The target is a helix-turn-helix domain protein: MRVAFAKALKNARKSRELTQEDFSGVSSRTYLSSLERGQKSPTLDKLQTLAQTIGIHCLSLIALTYLYSEKEKDLETLLLRIKNEVESIKKH

The starting antibody Fv, numbered sequentially along each chain, is: VH: QVQLVQSGAEVKKPGASVKVSCKASGYTFPANIMHWVRQAPGQGLEWMGYIKFADGKAKYNEKFKGKATMTSDTSASTAYMELSSLRSDDTAVYYCARRALYTIFFGYWGQGTTVTVSS VL: DIVMTQSPSTLSASVGDRVTITCKASQSVSLLVAWYQQKPGKAPKLLISDAAILQSGVPSRFSGSGSGTEFTLTISSLQPDDFATYFCQQAYNNIWTFGQGTKLEIK

A model of the two together, with the target as the first chain:
């Protein structure tokens, strides 16, 4: 999971043409580097802050992580499963 | 409460240059990038490029390379755009803009700076 | 170079009407389209991001749809405050391009 998240974070950051320095307002360079080397996992609050900095939803980082980890091979199948589970839980 | 406050209107002669400023306040997130957008009188909007405060690097729309130079002063939270070799068709309103949360689209805009180039 | 073409250029409508403005991209831009409202002498206001995501403080009568090359902005019941110029914008590959605008006028 940490290696897959590291890849997801790095690829998402680069897709916006951001460097690690562009995160200096929300994360230390040391912490961000440790995330992108697969050495740490973010808290939920940190995940949201990182996603906001990139300009994507934090669930997009998580979905990309699962795709890179090969736990899910198909994004549409993953999203359908999430939709059905969330709708089922809300009904309770 | 992000606010973008731009410098005042400018009247210039052809061949001169102008430097427009955009001061950001209330700014904590997202990534510190300022976009510039042009609107000629009675015309649509044109993206000109952006400046990144963190490293001072700019990306330009090809149309404005050689015309516009974008810089920043991180300590003042201020972005600048300089237009060189002004021509009458550079007459426009120039906006600075910043993206909204969770998107790369522009949720925050300066009030605009009118630059008039006339002989 | 991606070109965004809006139609119509001018739209006349009455309060209470349902109006639709379309924007066509010269190539696929996925869901990377936004819609802006601009009133005379004012900066544009972001209404819709990422094709269909309504921005905070924007009335629910505004909605967006589309993907790939064709996108629409819909106002379900036109209000007096909605008479303005509307722009679409794409952001594919970190290059931002606006459509030419649609002026929405009172009939």
């Amino acid at each position: 999971m940490r290696v897959a998240f590291a890849k997801a974070l790095k690829n998402a950051r680069k897709s916006r043409e951001l460097t690690q320095e562009d995160f200096s307002g929300v994360s230390s360079r040391t912490y961000l580097s440790s995330l992108e080397r697969g050495q740490k996992s973010p808290t939920l609050d940190k995940l949201q802050t990182l996603a906001q900095t990139i300009g994507i939803h934090c669930l997009s980082l998580i979905a990309l992580t699962y795709l890179y980890s090969e736990k899910e091979k198909d994004l549409e199948t993953l999203l359908l499963r999430i939709k059905n589970e969330v709708e089922s839980i809300k009904k309770h | 409460q992000v606010q973008l406050v731009q410098s005042g209107a400018e009247v210039k002669k052809p061949g001169a240059s102008v430097k427009v400023s955009c001061k950001a306040s209330g700014y904590t997130f997202p990534a510190n990038i300022m976009h510039w957008v042009r609107q000629a009188p009675g015309q649509g909007l044109e993206w000109m490029g952006y400046i990144k405060f963190a490293d001072g690097k700019a990306k330009y729309n090809e149309k404005f390379k050689g015309k516009a130079t974008m810089t920043s002063d991180t300590s003042a939270s201020t972005a600048y755009m300089e237009l060189s070799s002004l021509r009458s068709d550079d007459t426009a309103v120039y906006y600075c803009a910043r993206r909204a949360l969770y998107t790369i689209f522009f949720g925050y805009w300066g009030q605009g700076t009118t630059v008039t180039v006339s002989s | 170079d991606i070109v965004m073409t809006q139609s119509p250029s001018t739209l006349s409508a009455s309060v209470g009407d349902r109006v639709t403005i379309t924007c066509k991209a010269s190539q696929s831009v996925s869901l990377l389209v936004a819609w802006y409202q601009q009133k005379p002498g004012k900066a544009p206001k972001l209404l819709i991001s990422d094709a269909a995501i309504l921005q905070s403080g924007v009335p629910s009568r505004f909605s967006g749809s589309g993907s790939g090359t064709e996108f629409t902005l819909t106002i379900s019941s036109l209000q007096p405050d909605d008479f303005a110029t509307y722009f679409c914008q794409q952001a594919y590959n970190n290059i931002w391009t606006f459509g030419q605008g649609t002026k929405l006028e009172i009939k």

All structures and binding outcomes here are computed predictions, untested by experiment.

Design 1 makes heavy Ala31→His and Lys52→Asn. The alanine rests against target Thr53, while the lysine forms a salt bridge with target Asp22 and hydrogen-bonds to the Glu17 backbone. Would these substitutions be expected to raise or lower binding?

Result: Lower it sharply, most likely. No reliable pose emerges. Losing the charge pair is a plausible cause, though the bulkier histidine may contribute.

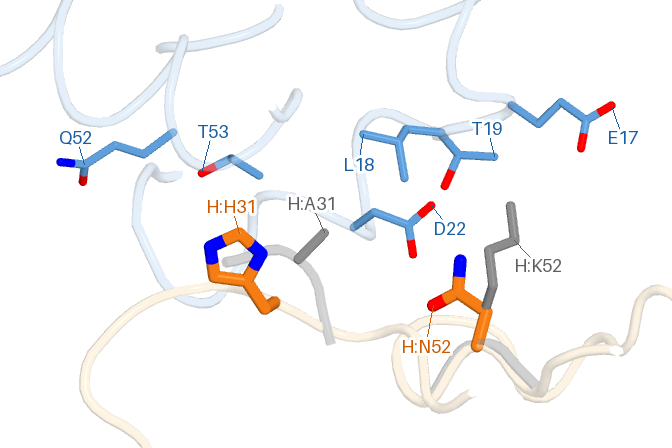
Heavy Ala31→His and Lys52→Asn are overlaid on the parent's pose near target Glu17, Asp22 and Thr53, with old side chains gray, new ones orange and target residues blue. Each close-up shows one of several predicted models, with close polar atoms joined by dashes; the description keeps to bonds found in a majority of the models.

Design 2 makes heavy Phe29→Tyr and Arg99→Tyr. The phenylalanine has no stable contact; the arginine hydrogen-bonds to the backbone of target Gln52 and Thr53. How does binding change?

Result: Predicted binding stays about as it is. Heavy Tyr99 loses those bonds, but Tyr29 meets target Gln52 and heavy Ala31 gains a backbone bond to target Thr53. Gains may offset losses.

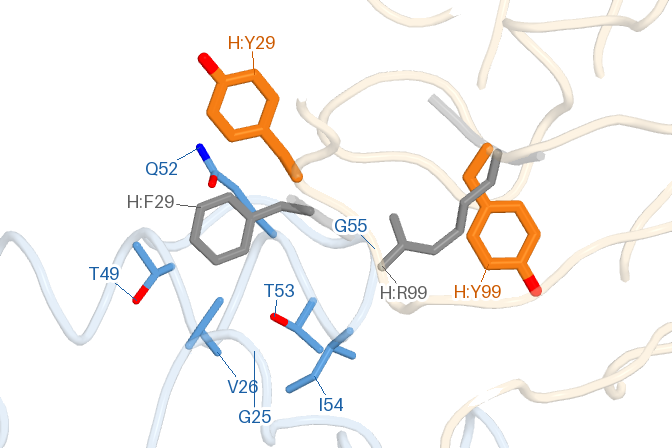
Heavy Phe29→Tyr and Arg99→Tyr appear with target Gln52 and Thr53.

Design 3 makes heavy Phe29→Trp and Asn32→Pro, replacing two residues without lasting target contacts. Is this an upgrade over the parent sequence?

Result: Yes, it is a predicted upgrade, and it becomes the parent sequence. The tryptophan only grazes target Gln52 and the proline makes no steady contact, although heavy Lys52 now packs against target Asp22. Contacts explain little here; proline may stiffen the loop favorably.

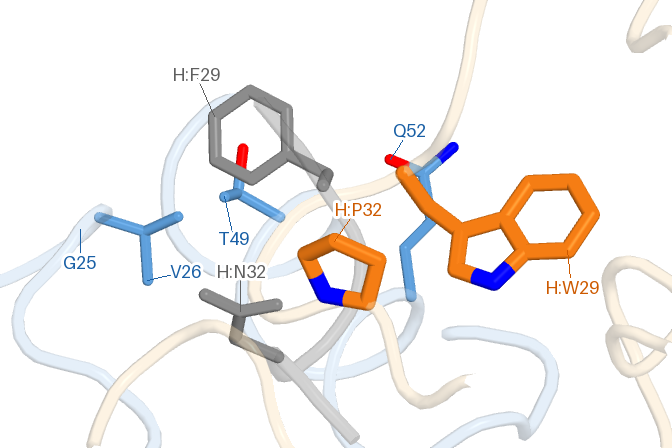
Heavy Phe29→Trp and Asn32→Pro appear with target Val26 and Gln52.

Design 4 makes heavy Ala31→Val and Arg99→Lys. The alanine brushes target Asp22 and Thr53; the arginine bonds to the target Gln52 backbone. True or false: this design binds less tightly than the parent sequence.

Result: False; modelled binding is roughly equal, so the parent stays. Valine finds no steady partner, while lysine keeps the bond and meets target Thr53, apparently a conservative exchange of long, positive side chains.

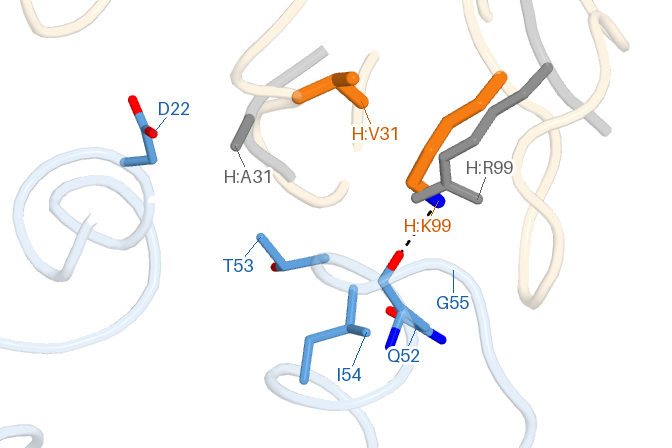
Heavy Ala31→Val and Arg99→Lys appear with target Asp22, Gln52 and Thr53.

Design 5 makes heavy Arg99→Phe and Thr103→Ser. The arginine bonds to the target Gln52 backbone, and the threonine shares a backbone hydrogen bond with target Gly55. What happens to predicted affinity?

Result: It holds steady. Both bonds disappear, but heavy Trp29, Pro30 and Ala54 gain contacts with target Gln52, Gly25 and Glu21 respectively, perhaps compensating.

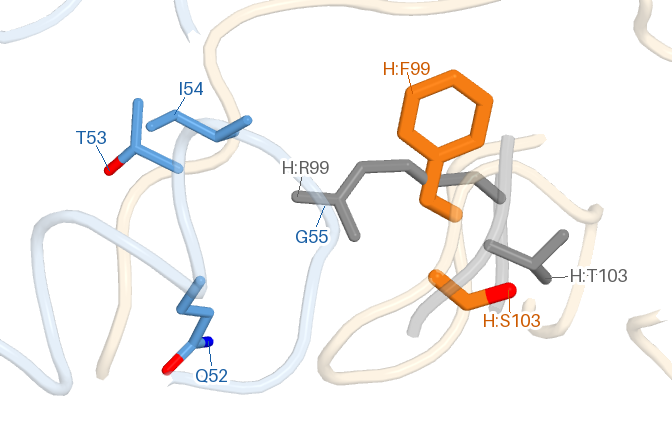
Heavy Arg99→Phe and Thr103→Ser appear with target Gln52 and Gly55.

Design 6 makes heavy Arg99→Leu and Tyr102→Thr. The arginine bonds to target Gln52; the tyrosine lies against target Ile56 and His57. Should binding rise or fall?

Result: It is expected to fall. Leucine makes no stable contact, and threonine retains only target His57. Since other replacements of heavy Arg99 are tolerated, threonine's short, branched side chain is the likelier cause.

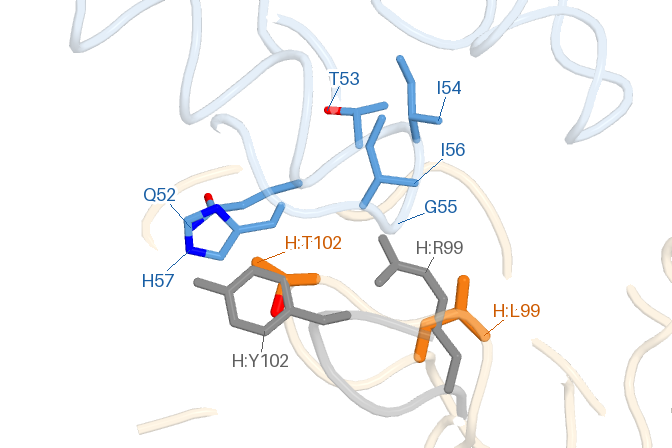
Heavy Arg99→Leu and Tyr102→Thr appear with target Gln52, Ile56 and His57.

Design 7 makes heavy Asp55→Thr and light Ser30→Leu. The aspartate sits near target Asp22, while the serine has no steady contact. What is the effect on binding?

Result: The pair boosts predicted binding and is carried forward. Heavy Thr55 nestles against target Glu21 and Asp22; light Leu30 gains no lasting contact. Relief of repulsion between negative charges is the likely reason, though neither substitution is tested alone.

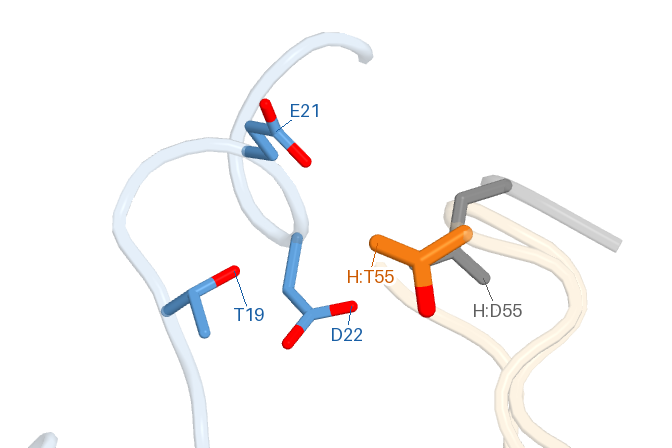
Heavy Asp55→Thr appears with target Glu21 and Asp22.

Design 8 makes heavy Ala31→Ile and Leu101→Asn. The alanine grazes target Asp22 and Thr53; the leucine leans on target Gln52. Is this an upgrade?

Result: No, it is a predicted sideways move. Isoleucine has no stable contact, and asparagine only skims target Gln52, Gly55 and Ile56. New packing elsewhere, including heavy Ile33 against target Leu18, may make up the difference.

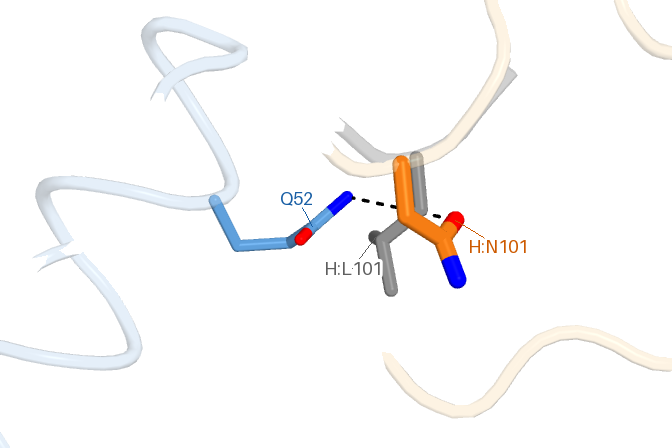
Heavy Leu101→Asn appears with target Gln52.

Design 9 makes heavy Ile104→Glu and light Asn94→Trp. Both original residues touch target Arg16, and the asparagine also meets target Glu17 and bonds to the Ser15 backbone. True or false: this design binds less tightly than the parent sequence.

Result: True, it is predicted to bind far less tightly. With no dependable pose, the cause is uncertain. Tryptophan may crowd a small polar site, and glutamate may be a poor replacement for nonpolar packing, even beside an arginine.

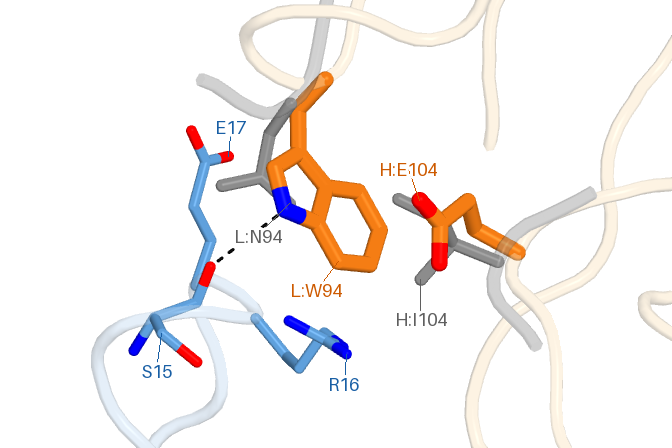
Heavy Ile104→Glu and light Asn94→Trp appear with target Ser15, Arg16 and Glu17.

Design 10 makes heavy Lys59→Val and Tyr102→Gly. The lysine forms a salt bridge with target Glu17; the tyrosine contacts target Ile56 and His57. How does predicted affinity respond?

Result: It falls steeply. The bridge vanishes, glycine makes only glancing contacts, and neighboring heavy Leu101 and Thr103 lose their hold on target Gln52 and Gly55. A lost charge pair and a looser loop could both contribute.

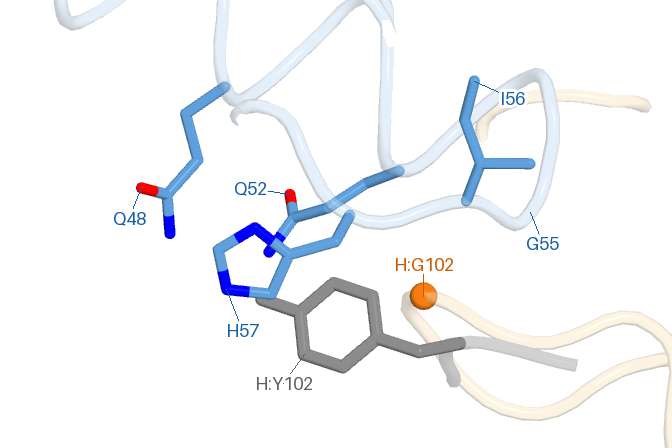
Heavy Tyr102→Gly appears with target Gln52, Gly55, Ile56 and His57.

Design 11 makes heavy Tyr102→Asn and Ile104→Leu. The tyrosine rests on target Ile56 and His57, the isoleucine on target Arg16. Would this raise or lower binding?

Result: Neither; computed binding is about unchanged. Asparagine keeps the contact with target Ile56 and leucine the one with Arg16, suggesting that the aromatic ring is dispensable and that a similar aliphatic residue can replace isoleucine.

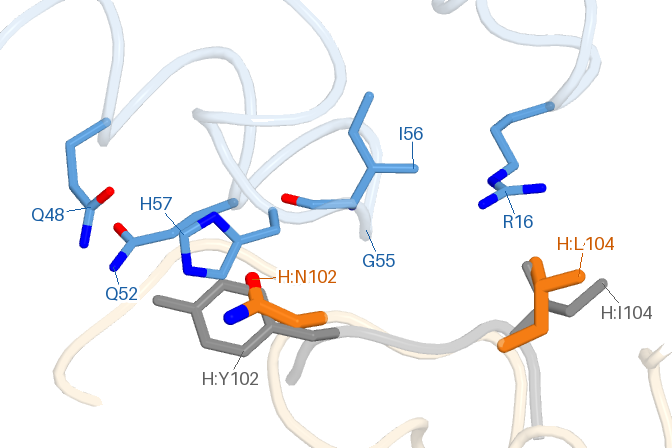
Heavy Tyr102→Asn and Ile104→Leu appear with target Arg16, Ile56 and His57.

Design 12 makes heavy Pro30→Gly and Leu101→Gly. The proline touches target Val26, and the leucine target Gln52. How does this change binding?

Result: It erodes predicted binding. Both glycines merely brush the target, and heavy Thr103 loses its bond to target Gly55. Removing two side chains probably sacrifices packing and makes the loops more costly to order.

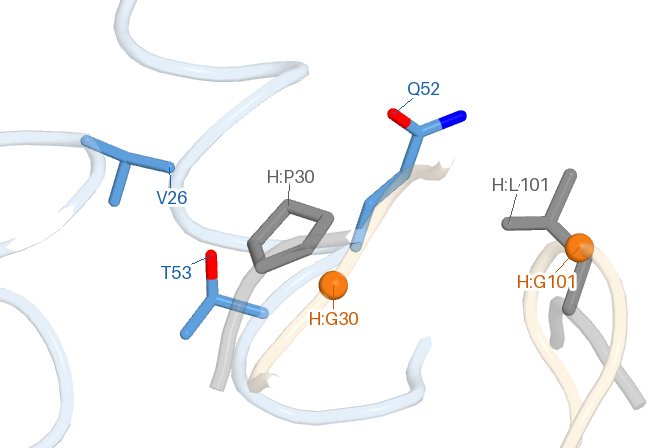
Heavy Pro30→Gly and Leu101→Gly appear with target Val26, Gln52 and Thr53.

Design 13 makes heavy Arg99→Ser and Tyr102→Met. The arginine bonds to the backbone of target Gln52 and Thr53; the tyrosine meets target Ile56 and His57. Does this improve on the parent sequence?

Result: No, the prediction is a sideways move. Serine loses the bonds, methionine keeps target His57, and heavy Pro32 gains target Thr53. Threonine at heavy position 102 also keeps His57 in the poorer design 6, so these contacts do not explain the difference.

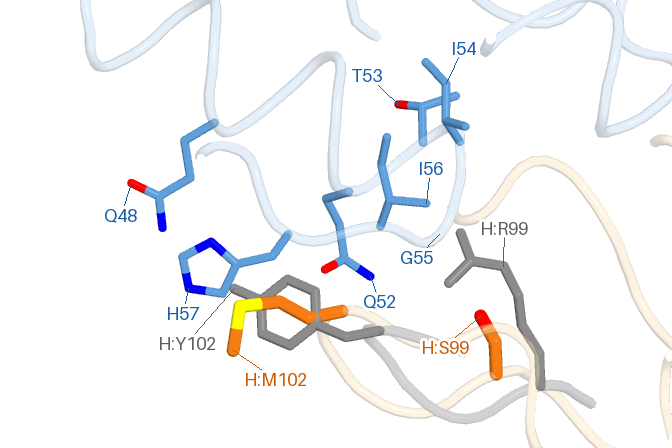
Heavy Arg99→Ser and Tyr102→Met appear with target Gln52, Thr53 and His57.

Design 14 makes heavy Ala31→Ile and light Asn94→Glu. The alanine skims target Asp22 and Thr53; the asparagine bonds to target Ser15 and touches Arg16 and Glu17. True or false: this design binds less tightly.

Result: True, modelled binding is much weaker. Isoleucine has no steady contact. Light Glu94 loses the bond and sits beside negative target Glu17, which loses its bond to heavy Tyr50 and its packing with heavy Lys59. Repulsion is the likely cause, since design 8 tolerates the same isoleucine.

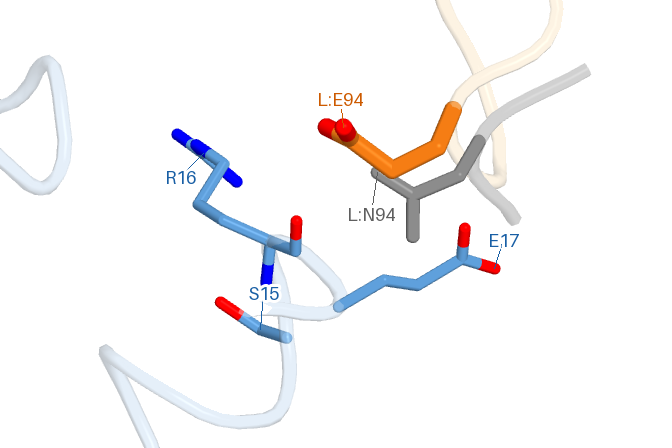
Light Asn94→Glu appears with target Ser15, Arg16 and Glu17.

Design 15 makes heavy Tyr50→Arg and Thr103→Leu. The tyrosine hydrogen-bonds to target Glu17, and the threonine's backbone to target Gly55. What becomes of predicted affinity?

Result: It falls. Each new residue only grazes the old partner, and heavy Lys59 stops packing against target Glu17. A complementary charge may be no substitute for a well-placed hydrogen bond, although leucine could share the blame.

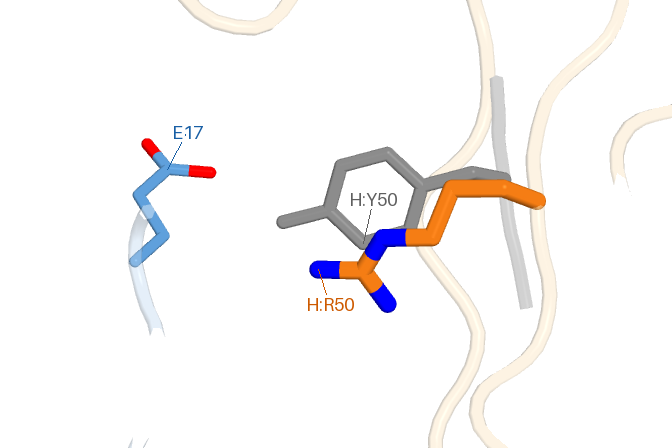
Heavy Tyr50→Arg appears with target Glu17.

Design 16 makes heavy Pro30→Phe and Ile104→Val. The proline contacts target Val26, and the isoleucine target Arg16. Would this be expected to raise or lower binding?

Result: Raise it, according to the prediction, and both substitutions are kept. Phenylalanine spans target Val26 and Thr53, valine retains target Arg16, and heavy Pro32 and Ile33 settle against target Leu18. Broader nonpolar packing probably explains the gain.

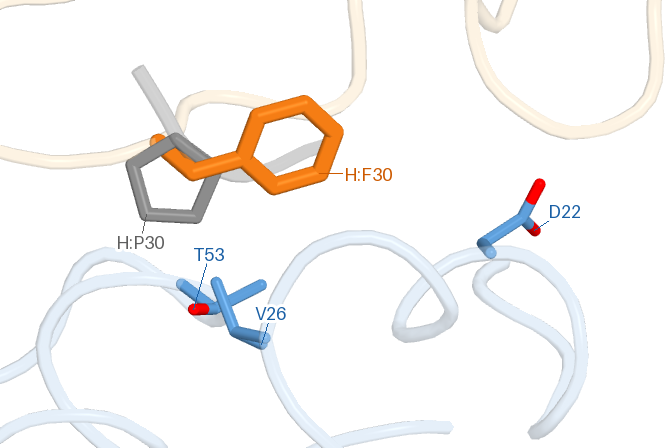
Heavy Pro30→Phe appears with target Asp22, Val26 and Thr53.

Design 16 is the best overall, with predicted binding far better than at the start. It carries heavy Phe29→Trp, Pro30→Phe, Asn32→Pro, Asp55→Thr and Ile104→Val, plus light Ser30→Leu: VH: QVQLVQSGAEVKKPGASVKVSCKASGYTWFAPIMHWVRQAPGQGLEWMGYIKFATGKAKYNEKFKGKATMTSDTSASTAYMELSSLRSDDTAVYYCARRALYTVFFGYWGQGTTVTVSS VL: DIVMTQSPSTLSASVGDRVTITCKASQSVLLLVAWYQQKPGKAPKLLISDAAILQSGVPSRFSGSGSGTEFTLTISSLQPDDFATYFCQQAYNNIWTFGQGTKLEIK

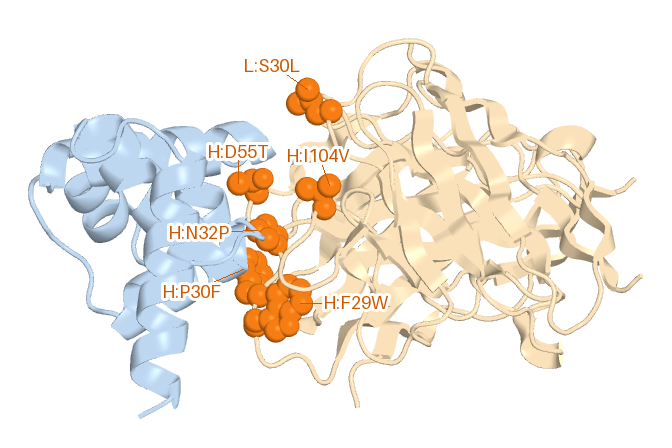
The final complex shows the target in pale blue and the binder in pale orange, with substituted side chains as orange spheres.

Around target Glu17, Glu21 and Asp22, the predictions favor positive or neutral polar partners: heavy Lys52 and Lys59 for salt bridges, and heavy Tyr50 and Thr55 for hydrogen bonds. Nearby, they favor compact, uncharged light Asn94 against target Ser15 and an aliphatic residue at heavy 104 against target Arg16.

Across target Leu18, Val26, Gln52 and Thr53, they favor packing by aromatics at heavy 29 and 30, together with heavy Pro32 and Ile33. Heavy 99 and 101 to 103 line the target from Gln52 to His57 and tolerate several replacements.

Because substitutions come in pairs, individual preferences remain inferences. With that caution, the predictions favor avoiding negative charge near the acidic patch, loss of either lysine, bulk at light 94, and glycine where a side chain supplies packing.